The target is a sigma-70 family RNA polymerase sigma factor from Enterococcus diestrammenae, possibly just one domain of it. Proteins of this family direct bacterial RNA polymerase to promoters.

Target sequence: MTNEEMEELFKEYHGLMFRVLRRGGVFPAHSYFEDYWQELSLVLFQLMKEAPDRIGFLTAYNESWLFSHLLWRLSDIRRYQTRHVKEEVLELPVEELLQTTPEEHLDAAAVLERDALLMGFWNSLKPKQQGQLEKLWQAKSQKPPVSPALLSYYRTCLRKIFKKFCENF

The binder is a 71-residue minibinder with two helices.

Starting sequence: SLQEEVKRAKKEFVEEAEKLMKESEENGGPVSDRSYRRFSEKMEEYMEAKRKLDREALKYLRKDLLEVLLS

The predicted pose of the binder on its target:
Amino acid sequence: MTNEEMEELFKEYHGLMFRVLRRGGVFPAHSYFEDYWQELSLVLFQLMKEAPDRIGFLTAYNESWLFSHLLWRLSDIRRYQTRHVKEEVLELPVEELLQTTPEEHLDAAAVLERDALLMGFWNSLKPKQQGQLEKLWQAKSQKPPVSPALLSYYRTCLRKIFKKFCENF
Amino acid sequence: SLQEEVKRAKKEFVEEAEKLMKESEENGGPVSDRSYRRFSEKMEEYMEAKRKLDREALKYLRKDLLEVLLS
């Protein structure tokens, strides 16, 4: 089945997608709604790709079977996601990853580990805390300028959070 | 701010997703191409805003903020 044929066929399953996500407790406001939508879309496209044509797909899969299959896949995706978030491990000590300023002092693998650490820290922050960090990197360009006292408070709070985050490695 | 752009884009995406979901229920079948295109465009706008925010955060964290956070 061509990509164009699969896209036309997929339109018939938008309602099914919403029903699966709703049954799984994933509403549009959910933090991972768009990720799950994309994952379930890929499952459907894979099934369509394996069929010879539209009639072959419709003959092979009724809606009840697709609903159950997609719901099981959603549950599986969520269990996998939960496990991997908890099992992140660094090969190098955090202190070694953080002590250098230019990349020329770290090899490519160490740079990737440092980036993973920094993105992990960033993603562990609540939106308000991410906003505080954004104000720190915009401090000189901000109009009106952020007060030195407020910047100092933000730095102190984020330092404490970062130190605690790094203790988990 | 990039954080406000992400928040606005998410709100717009949620609104379009709810409209699309309602249209699908009312039709008992396919939604219009226009409705799906709007939903898809808002999803992509939100995901791009997130990617942009994450990229800028990483650039800052690499460049200068480690010295600030560790001092």
């Amino acid at each position: 089945m061509t990509n164009e044929e699969m896209e036309e066929l997929f339109k018939e399953y938008h309602g099914l997608m919403f029903r699966v996500l709703r049954r799984g407790g994933v509403f549009p406001a959910h933090s991972y709604f768009e990720d799950y939508w994309q994952e379930l879309s890929l499952v459907l496209f894979q099934l369509m790709k394996e069929a010879p044509d539209r009639i072959g797909f419709l003959t092979a899969y009724n809606e009840s079977w697709l609903f159950s299959h997609l719901l099981w896949r959603l549950s599986d995706i969520r269990r996998y996601q939960t496990r991997h978030v908890k099992e992140e491990v660094l090969e190098l000590p955090v202190e070694e990853l953080l002590q250098t300023t230019p990349e020329e002092h770290l090899d490519a693998a160490a740079v990737l580990e440092r980036d993973a650490l920094l993105m992990g820290f960033w993603n562990s922050l609540k939106p308000k805390q991410q906003g505080q960090l954004e104000k720190l990197w915009q401090a000189k360009s901000q109009k009106p300028p952020v007060s030195p006292a407020l910047l100092s408070y933000y730095r102190t709070c984020l330092r404490k959070i970062f130190k605690k985050f790094c203790e988990n490695f | 701010s990039l954080q406000e752009e992400v928040k606005r884009a998410k709100k717009e995406f949620v609104e379009e997703a709810e409209k699309l979901m309602k249209e699908s229920e009312e039709n008992g079948g396919p939604v219009s191409d226009r409705s799906y295109r709007r939903f898809s465009e808002k999803m992509e706008e939100y995901m791009e805003a997130k990617r942009k925010l994450d990229r800028e955060a990483l650039k800052y964290l690499r460049k200068d903020l480690l010295e600030v956070l560790l001092s």

The site is broad and largely helical. The binder's first helix and the early part of its second cover the target's F18, P28, F33, E34 and W37. The rest of the second helix runs along a hydrophobic surface formed by the target's L118, M119, W122, L133 and W137. All structures and binding effects described here are computed, and none has been measured. Mutations always refer to the binder.

## D54L

D54L leaves the predicted hold on the target far looser than in the starting design. The aspartate, in the second helix, rests against the target's M119 and hydrogen-bonds to W122. Leucine cannot make that bond, which may be why the mutant has no reliable placement.

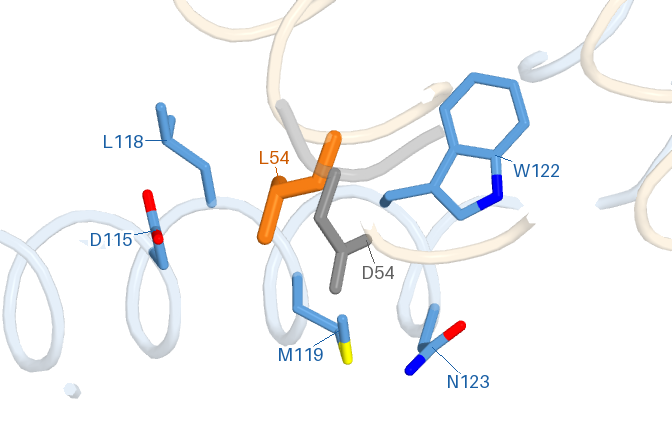
D54L beside the target's M119, W122 and N123, with the old side chain gray, the new one orange and target residues blue. The close-ups each come from a single predicted structure, whose polar contacts are dashed; the description keeps to bonds found in a majority of the models.

## K50R

With K50R, predicted binding improves over the starting design. The lysine's salt bridge to the target's E34 disappears, and arginine only grazes W122, N123 and Q130, so local contacts do not explain the gain. Elsewhere, binder M21 and F39 pick up the target's P28 and F18, respectively. This mutant becomes the current lead.

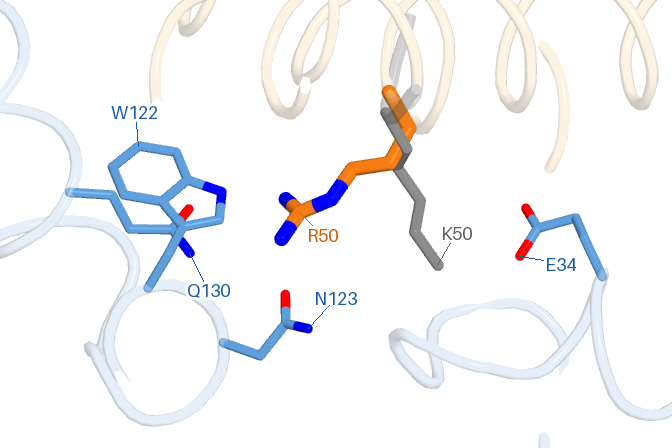
K50R with the target's E34, W122, N123 and Q130.

## D33F + L65E

The model suggests that D33F + L65E leaves affinity far lower, with no dependable pose. Binder D33 had paired with the target's K11, and L65 had leaned on its L118 and F162. Removing a salt bridge or putting charge on a hydrophobic patch could each be responsible.

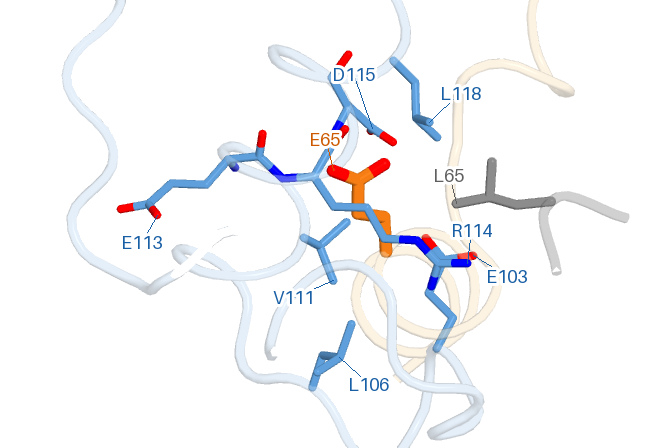
L65E overlaid on the earlier pose, near the target's R114, D115 and L118.

## K10Y + R62K + L66F + L70R

K10Y + R62K + L66F + L70R loosens the predicted grip. Tyrosine gives up the lysine's bonds to the target's E34 and the backbone of P28 and H30, while positions 66 and 70 both leave the target's L98. K62 keeps a salt bridge to the target's D115 and adds E103, apparently too little compensation.

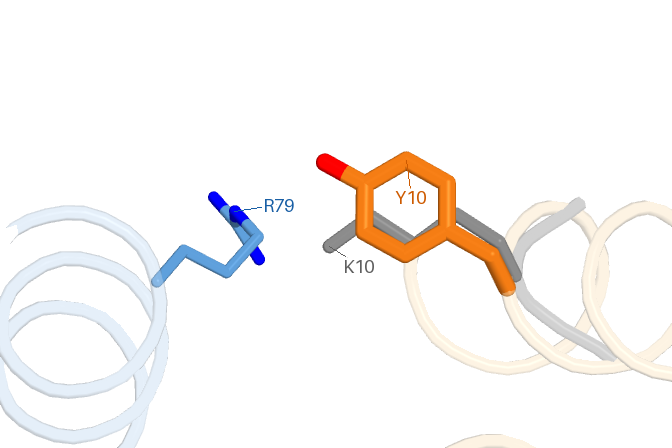
K10Y near the target's R79, with the old binder overlaid on the new pose.

## V68I

Predicted binding holds steady with V68I. Near the binder's C-terminus, valine touches the target's R155 and bonds through its backbone to R159. Isoleucine merely brushes these residues and K140, suggesting that little depends on this side chain. Valine stays.

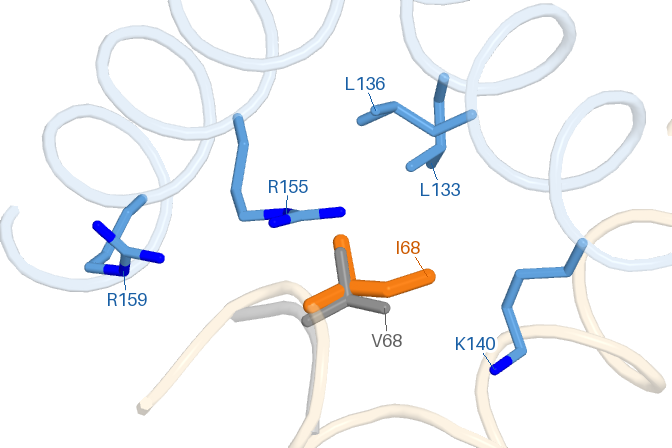
V68I with the target's K140, R155 and R159.

## D54N + L66H

Modelled affinity rises with D54N + L66H. Unlike leucine, asparagine preserves the hydrogen bond to the target's W122 as well as the M119 contact, so this position seems to need polarity but not charge. H66 loses the target's L98 and only skims T100, while binder R50 now pairs with the target's D35. Neither mutation can be credited alone, and both enter the current lead.

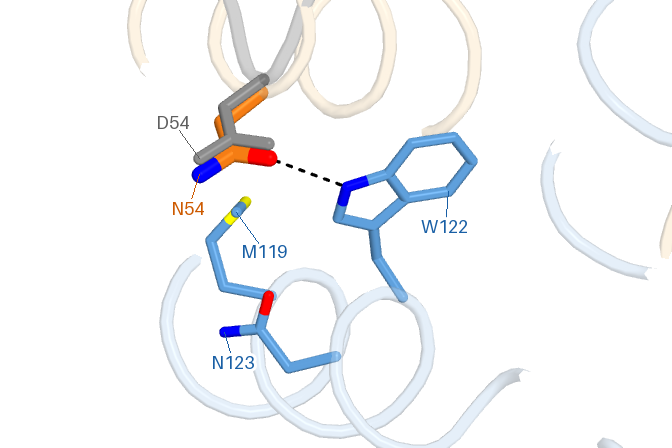
D54N with the target's M119, W122 and N123.

## M47F

M47F leaves the computed hold much weaker. Methionine, midway along the second helix, lies across the target's E34, D35 and Q38, whereas phenylalanine retains only E34. A flexible chain probably follows this polar surface better than a rigid ring.

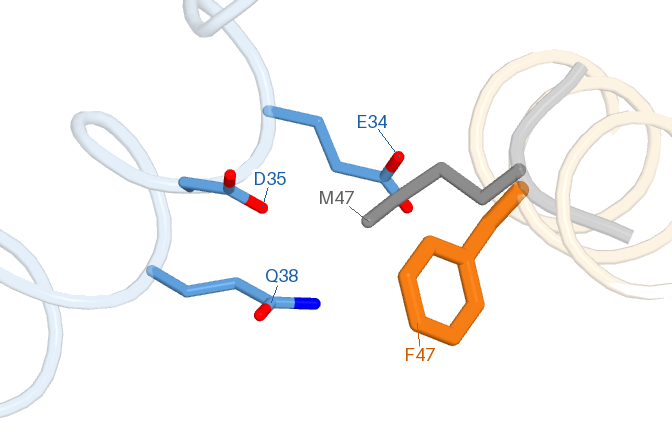
M47F with the target's E34, D35 and Q38.

## K10G + F13L

Binding is predicted to deteriorate with K10G + F13L, both in the first helix. Glycine forfeits the lysine's backbone hydrogen bonds and its salt bridge to the target's E34, and may also soften the helix. L13 keeps the target's F33 but trades E34 for F18. This mutant cannot separate the two effects.

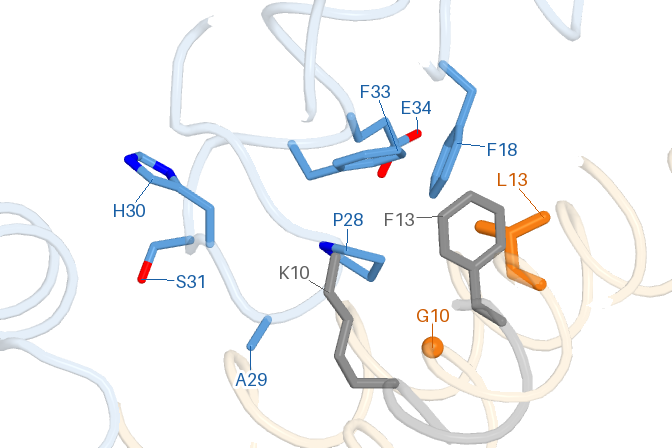
K10G + F13L with the target's F18, P28, H30, F33 and E34.

## Y60F

The model puts affinity about where it was after Y60F. Either ring sits against the target's L133, L136 and W137, so the hydroxyl looks dispensable. Binder D64 and E67 gain salt bridges to the target's K140 without clear benefit, and tyrosine is retained.

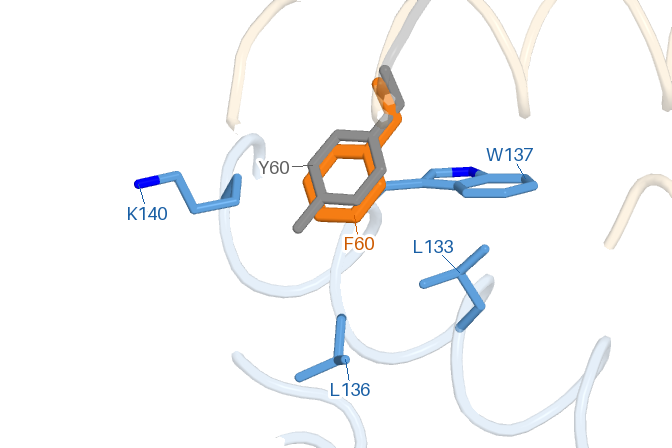
Y60F with the target's L133, L136 and W137.

## D33Y + L58M + L61T + L69N

D33Y + L58M + L61T + L69N greatly weakens the predicted hold, and no convincing complex emerges. The three leucines had covered the target's L118, M119, F121, L133 and F162, a greasy surface that threonine and asparagine should suit poorly. The aspartate that paired with the target's K11 also goes, so blame is hard to assign.

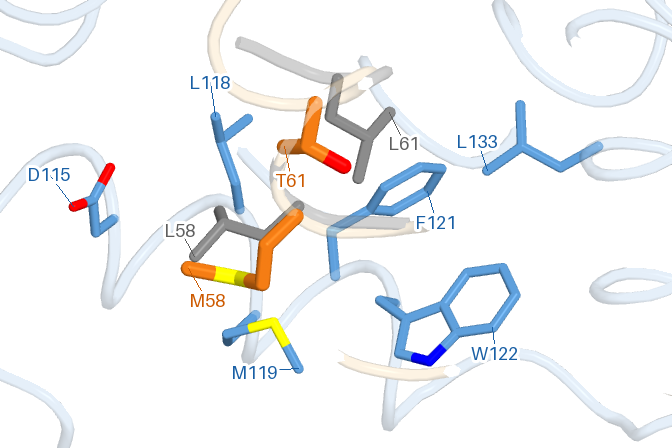
L58M and L61T overlaid on the earlier pose, by the target's L118, M119, F121 and L133.

## Q3E + H66Y

Predicted binding declines with Q3E + H66Y. Glutamine, near the binder's N-terminus, had hydrogen-bonded to the backbone of the target's P127. Glutamate loses that bond and puts a negative charge beside the target's E134, a plausible source of repulsion. Y66 finds no lasting partner here.

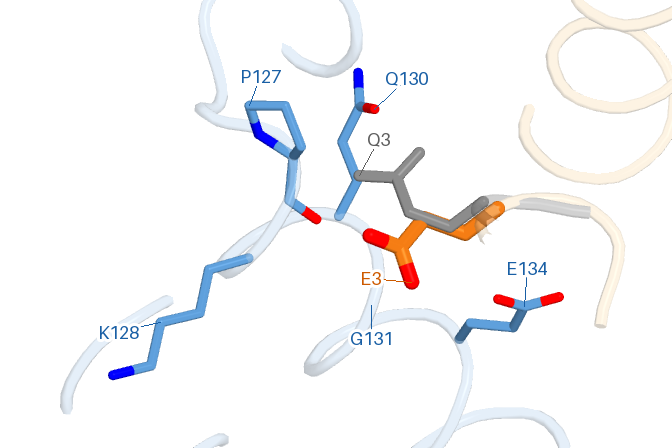
Q3E with the target's P127, Q130 and E134.

## F13L

The model suggests that F13L alone lowers affinity. Phenylalanine spans the target's F33 and E34, but leucine here reaches only E34. The larger aromatic ring seems to fill this spot better, and its loss may have contributed to the earlier result with K10G.

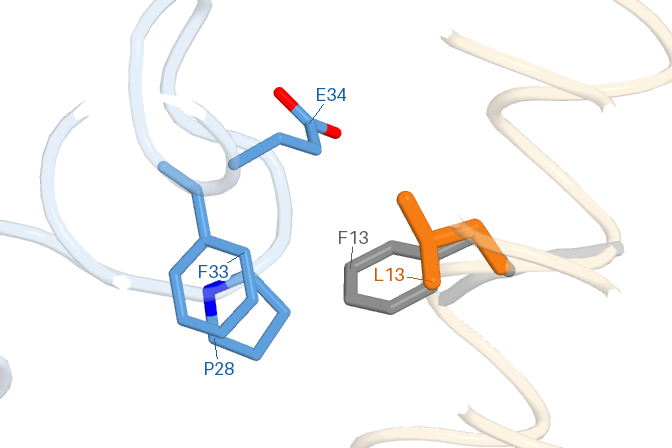
F13L with the target's P28, F33 and E34.

## M21E + L53W + H66Y + S71D

M21E + L53W + H66Y + S71D tightens the predicted hold. E21 stays against the target's F18 and adds a salt bridge to R22. W53 keeps the target's W122 and W137 and extends to Q130. Y66 now lies against the target's T100 and T101 and hydrogen-bonds to the backbone of L98 and T100, while D71, like the serine, scarcely meets R159.

Tyrosine made no such contacts alongside Q3E, so its fit appears to depend on context. The gain belongs to the set, and all four mutations pass into the current lead.

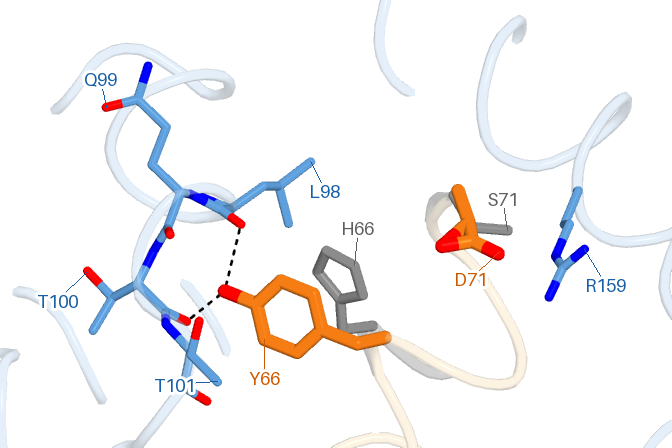
H66Y and S71D with the target's L98, T100, T101 and R159.

## F13I + L20E + Y46F + R50Y

Computed binding falls sharply with F13I + L20E + Y46F + R50Y, leaving the pose uncertain. Binder Y46 and R50 had both hydrogen-bonded to the backbone of the target's S31, with R50 also pairing with D35. The mutant removes those groups, takes the ring away from the target's F33 and puts charge where leucine met F18. Any of these could matter.

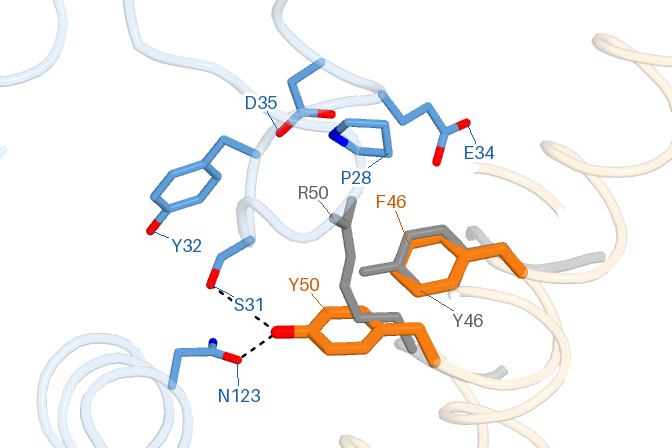
R50Y and Y46F with the target's S31, E34 and D35.

## F13M + E21R + R62H + D64S

Modelled affinity is much lower after F13M + E21R + R62H + D64S, again without a trustworthy pose. Besides losing the ring at position 13, the binder gives up the charges that complemented the target's R22, D115 and K140. Arginine at 21 could also repel that R22.

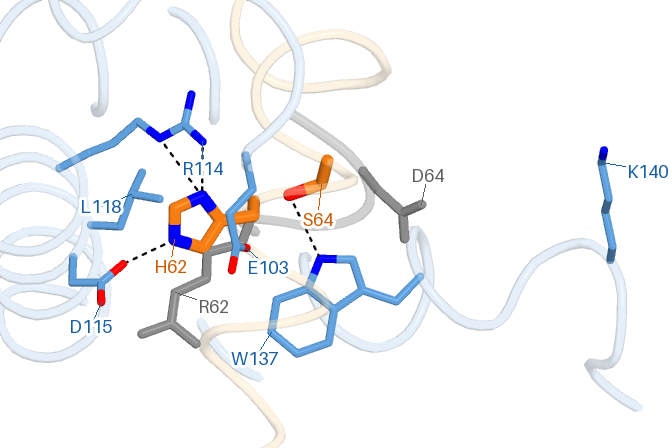
R62H and D64S with the target's D115 and K140.

## K10S + A17R + Y36L + L69K

K10S + A17R + Y36L + L69K leaves the predicted grip far looser, and the binder shifts. Positions 10 and 17 let go of the target's loop around P28, and position 36 leaves its H14. K69 abandons the target's F121 and F162 and just grazes R159. Losing contacts at both ends of the site probably explains the movement.

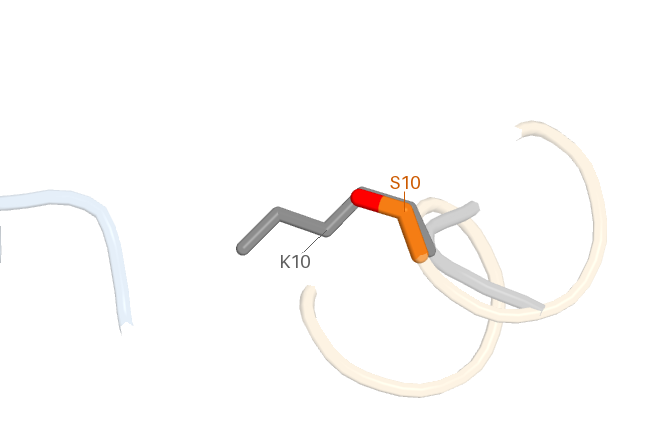
K10S with the old binder overlaid on the new pose, and no target residue near enough to draw.

## Q3K + E21W + M47Q + Y66T

Predicted binding deteriorates steeply with Q3K + E21W + M47Q + Y66T. Some new contacts look reasonable: K3 pairs with the target's E134, and Q47 hydrogen-bonds to its Q38. However, W21 loses the salt bridge to the target's R22, T66 keeps only the L98 backbone bond, and binder S1 and L2 release the target's E134. The losses seem to outweigh the gains.

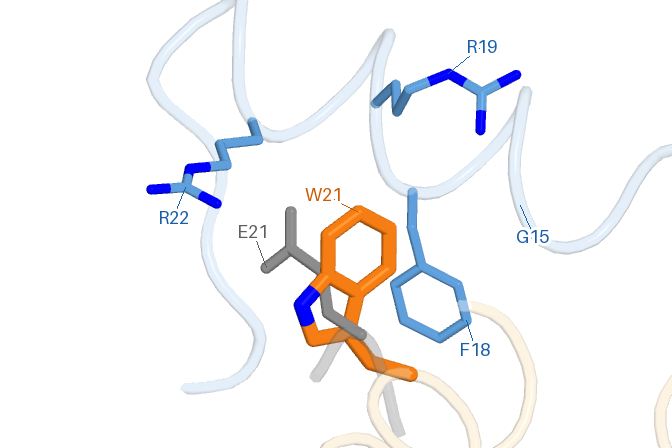
E21W with the target's F18, R19 and R22.

## E67S

The model leaves affinity essentially unchanged by E67S. Serine replaces the salt bridge to the target's K140 with a hydrogen bond, and the backbone bond to its R159 survives. Charge seems optional here, though the current lead keeps glutamate.

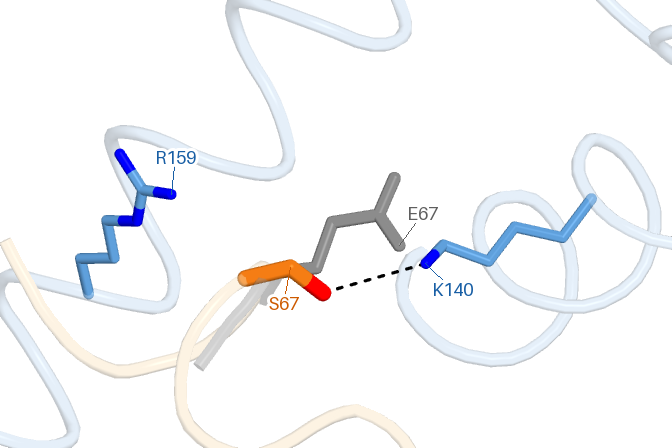
E67S with the target's K140 and R159.

## V14A + L20K + Y60F + E67L

V14A + L20K + Y60F + E67L makes the predicted hold much looser and displaces the binder. A14 loses the target's P28 and A29, K20 loses its F18, and L67 hardly reaches its K140. F60 still meets the target's W137 and was neutral on its own earlier, so the other mutations are likelier causes.

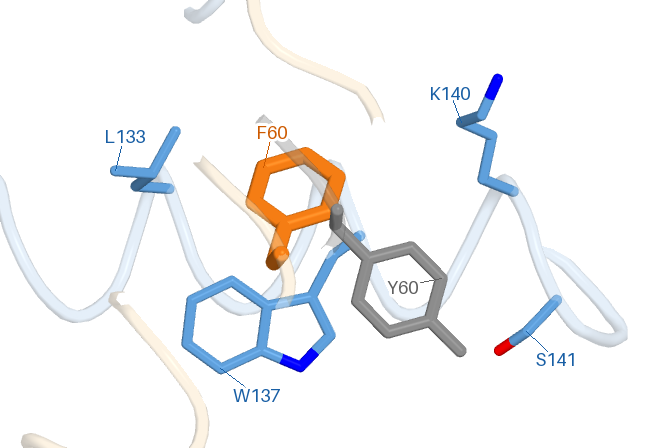
Y60F with the target's L133, W137 and K140.

## What the target wants

The best design carries M21E + K50R + L53W + D54N + L66Y + S71D relative to the start. It is predicted to bind far better, with a confidently modelled interface.

Final sequence: SLQEEVKRAKKEFVEEAEKLEKESEENGGPVSDRSYRRFSEKMEEYMEARRKWNREALKYLRKDLYEVLLD

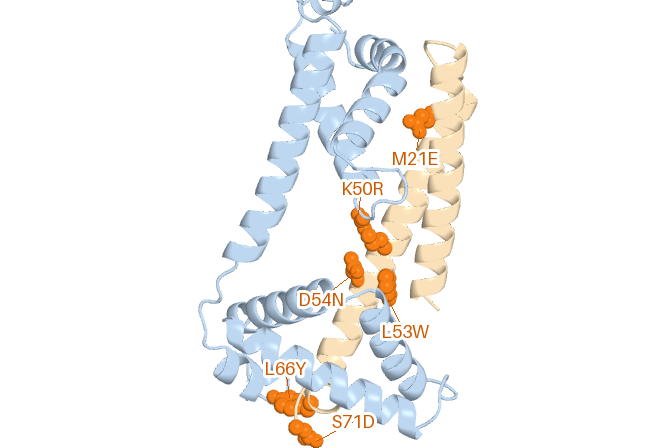
The final complex, with the target pale blue, the binder pale orange and side chains that differ from the start as orange spheres.

The clearest preferences come from single mutations. The predictions favor phenylalanine at binder position 13 against the target's F33, flexible methionine at 47 across its E34 and Q38, arginine over lysine at 50, and a polar side chain at 54 that can hydrogen-bond to its W122.

Combined mutations give less certain guidance. They favor hydrophobic residues at binder positions 14 and 20 against the target's P28 and F18, and at 58, 61, 65 and 69 along the surface running from its L98 and L118 to F162. Tryptophan at 53 and tyrosine at 66 belong to the best combination. Around these, the predictions favor complementary charges, with binder K10, E21, D33 and R62 facing the target's E34, R22, K11 and D115, respectively.

Conservative changes at binder positions 60 and 68, and serine at 67, appear tolerated. The predictions argue against leucine at 13 or 54 and phenylalanine at 47, and more tentatively against an acid beside the target's E134 or polar replacements within the hydrophobic patches.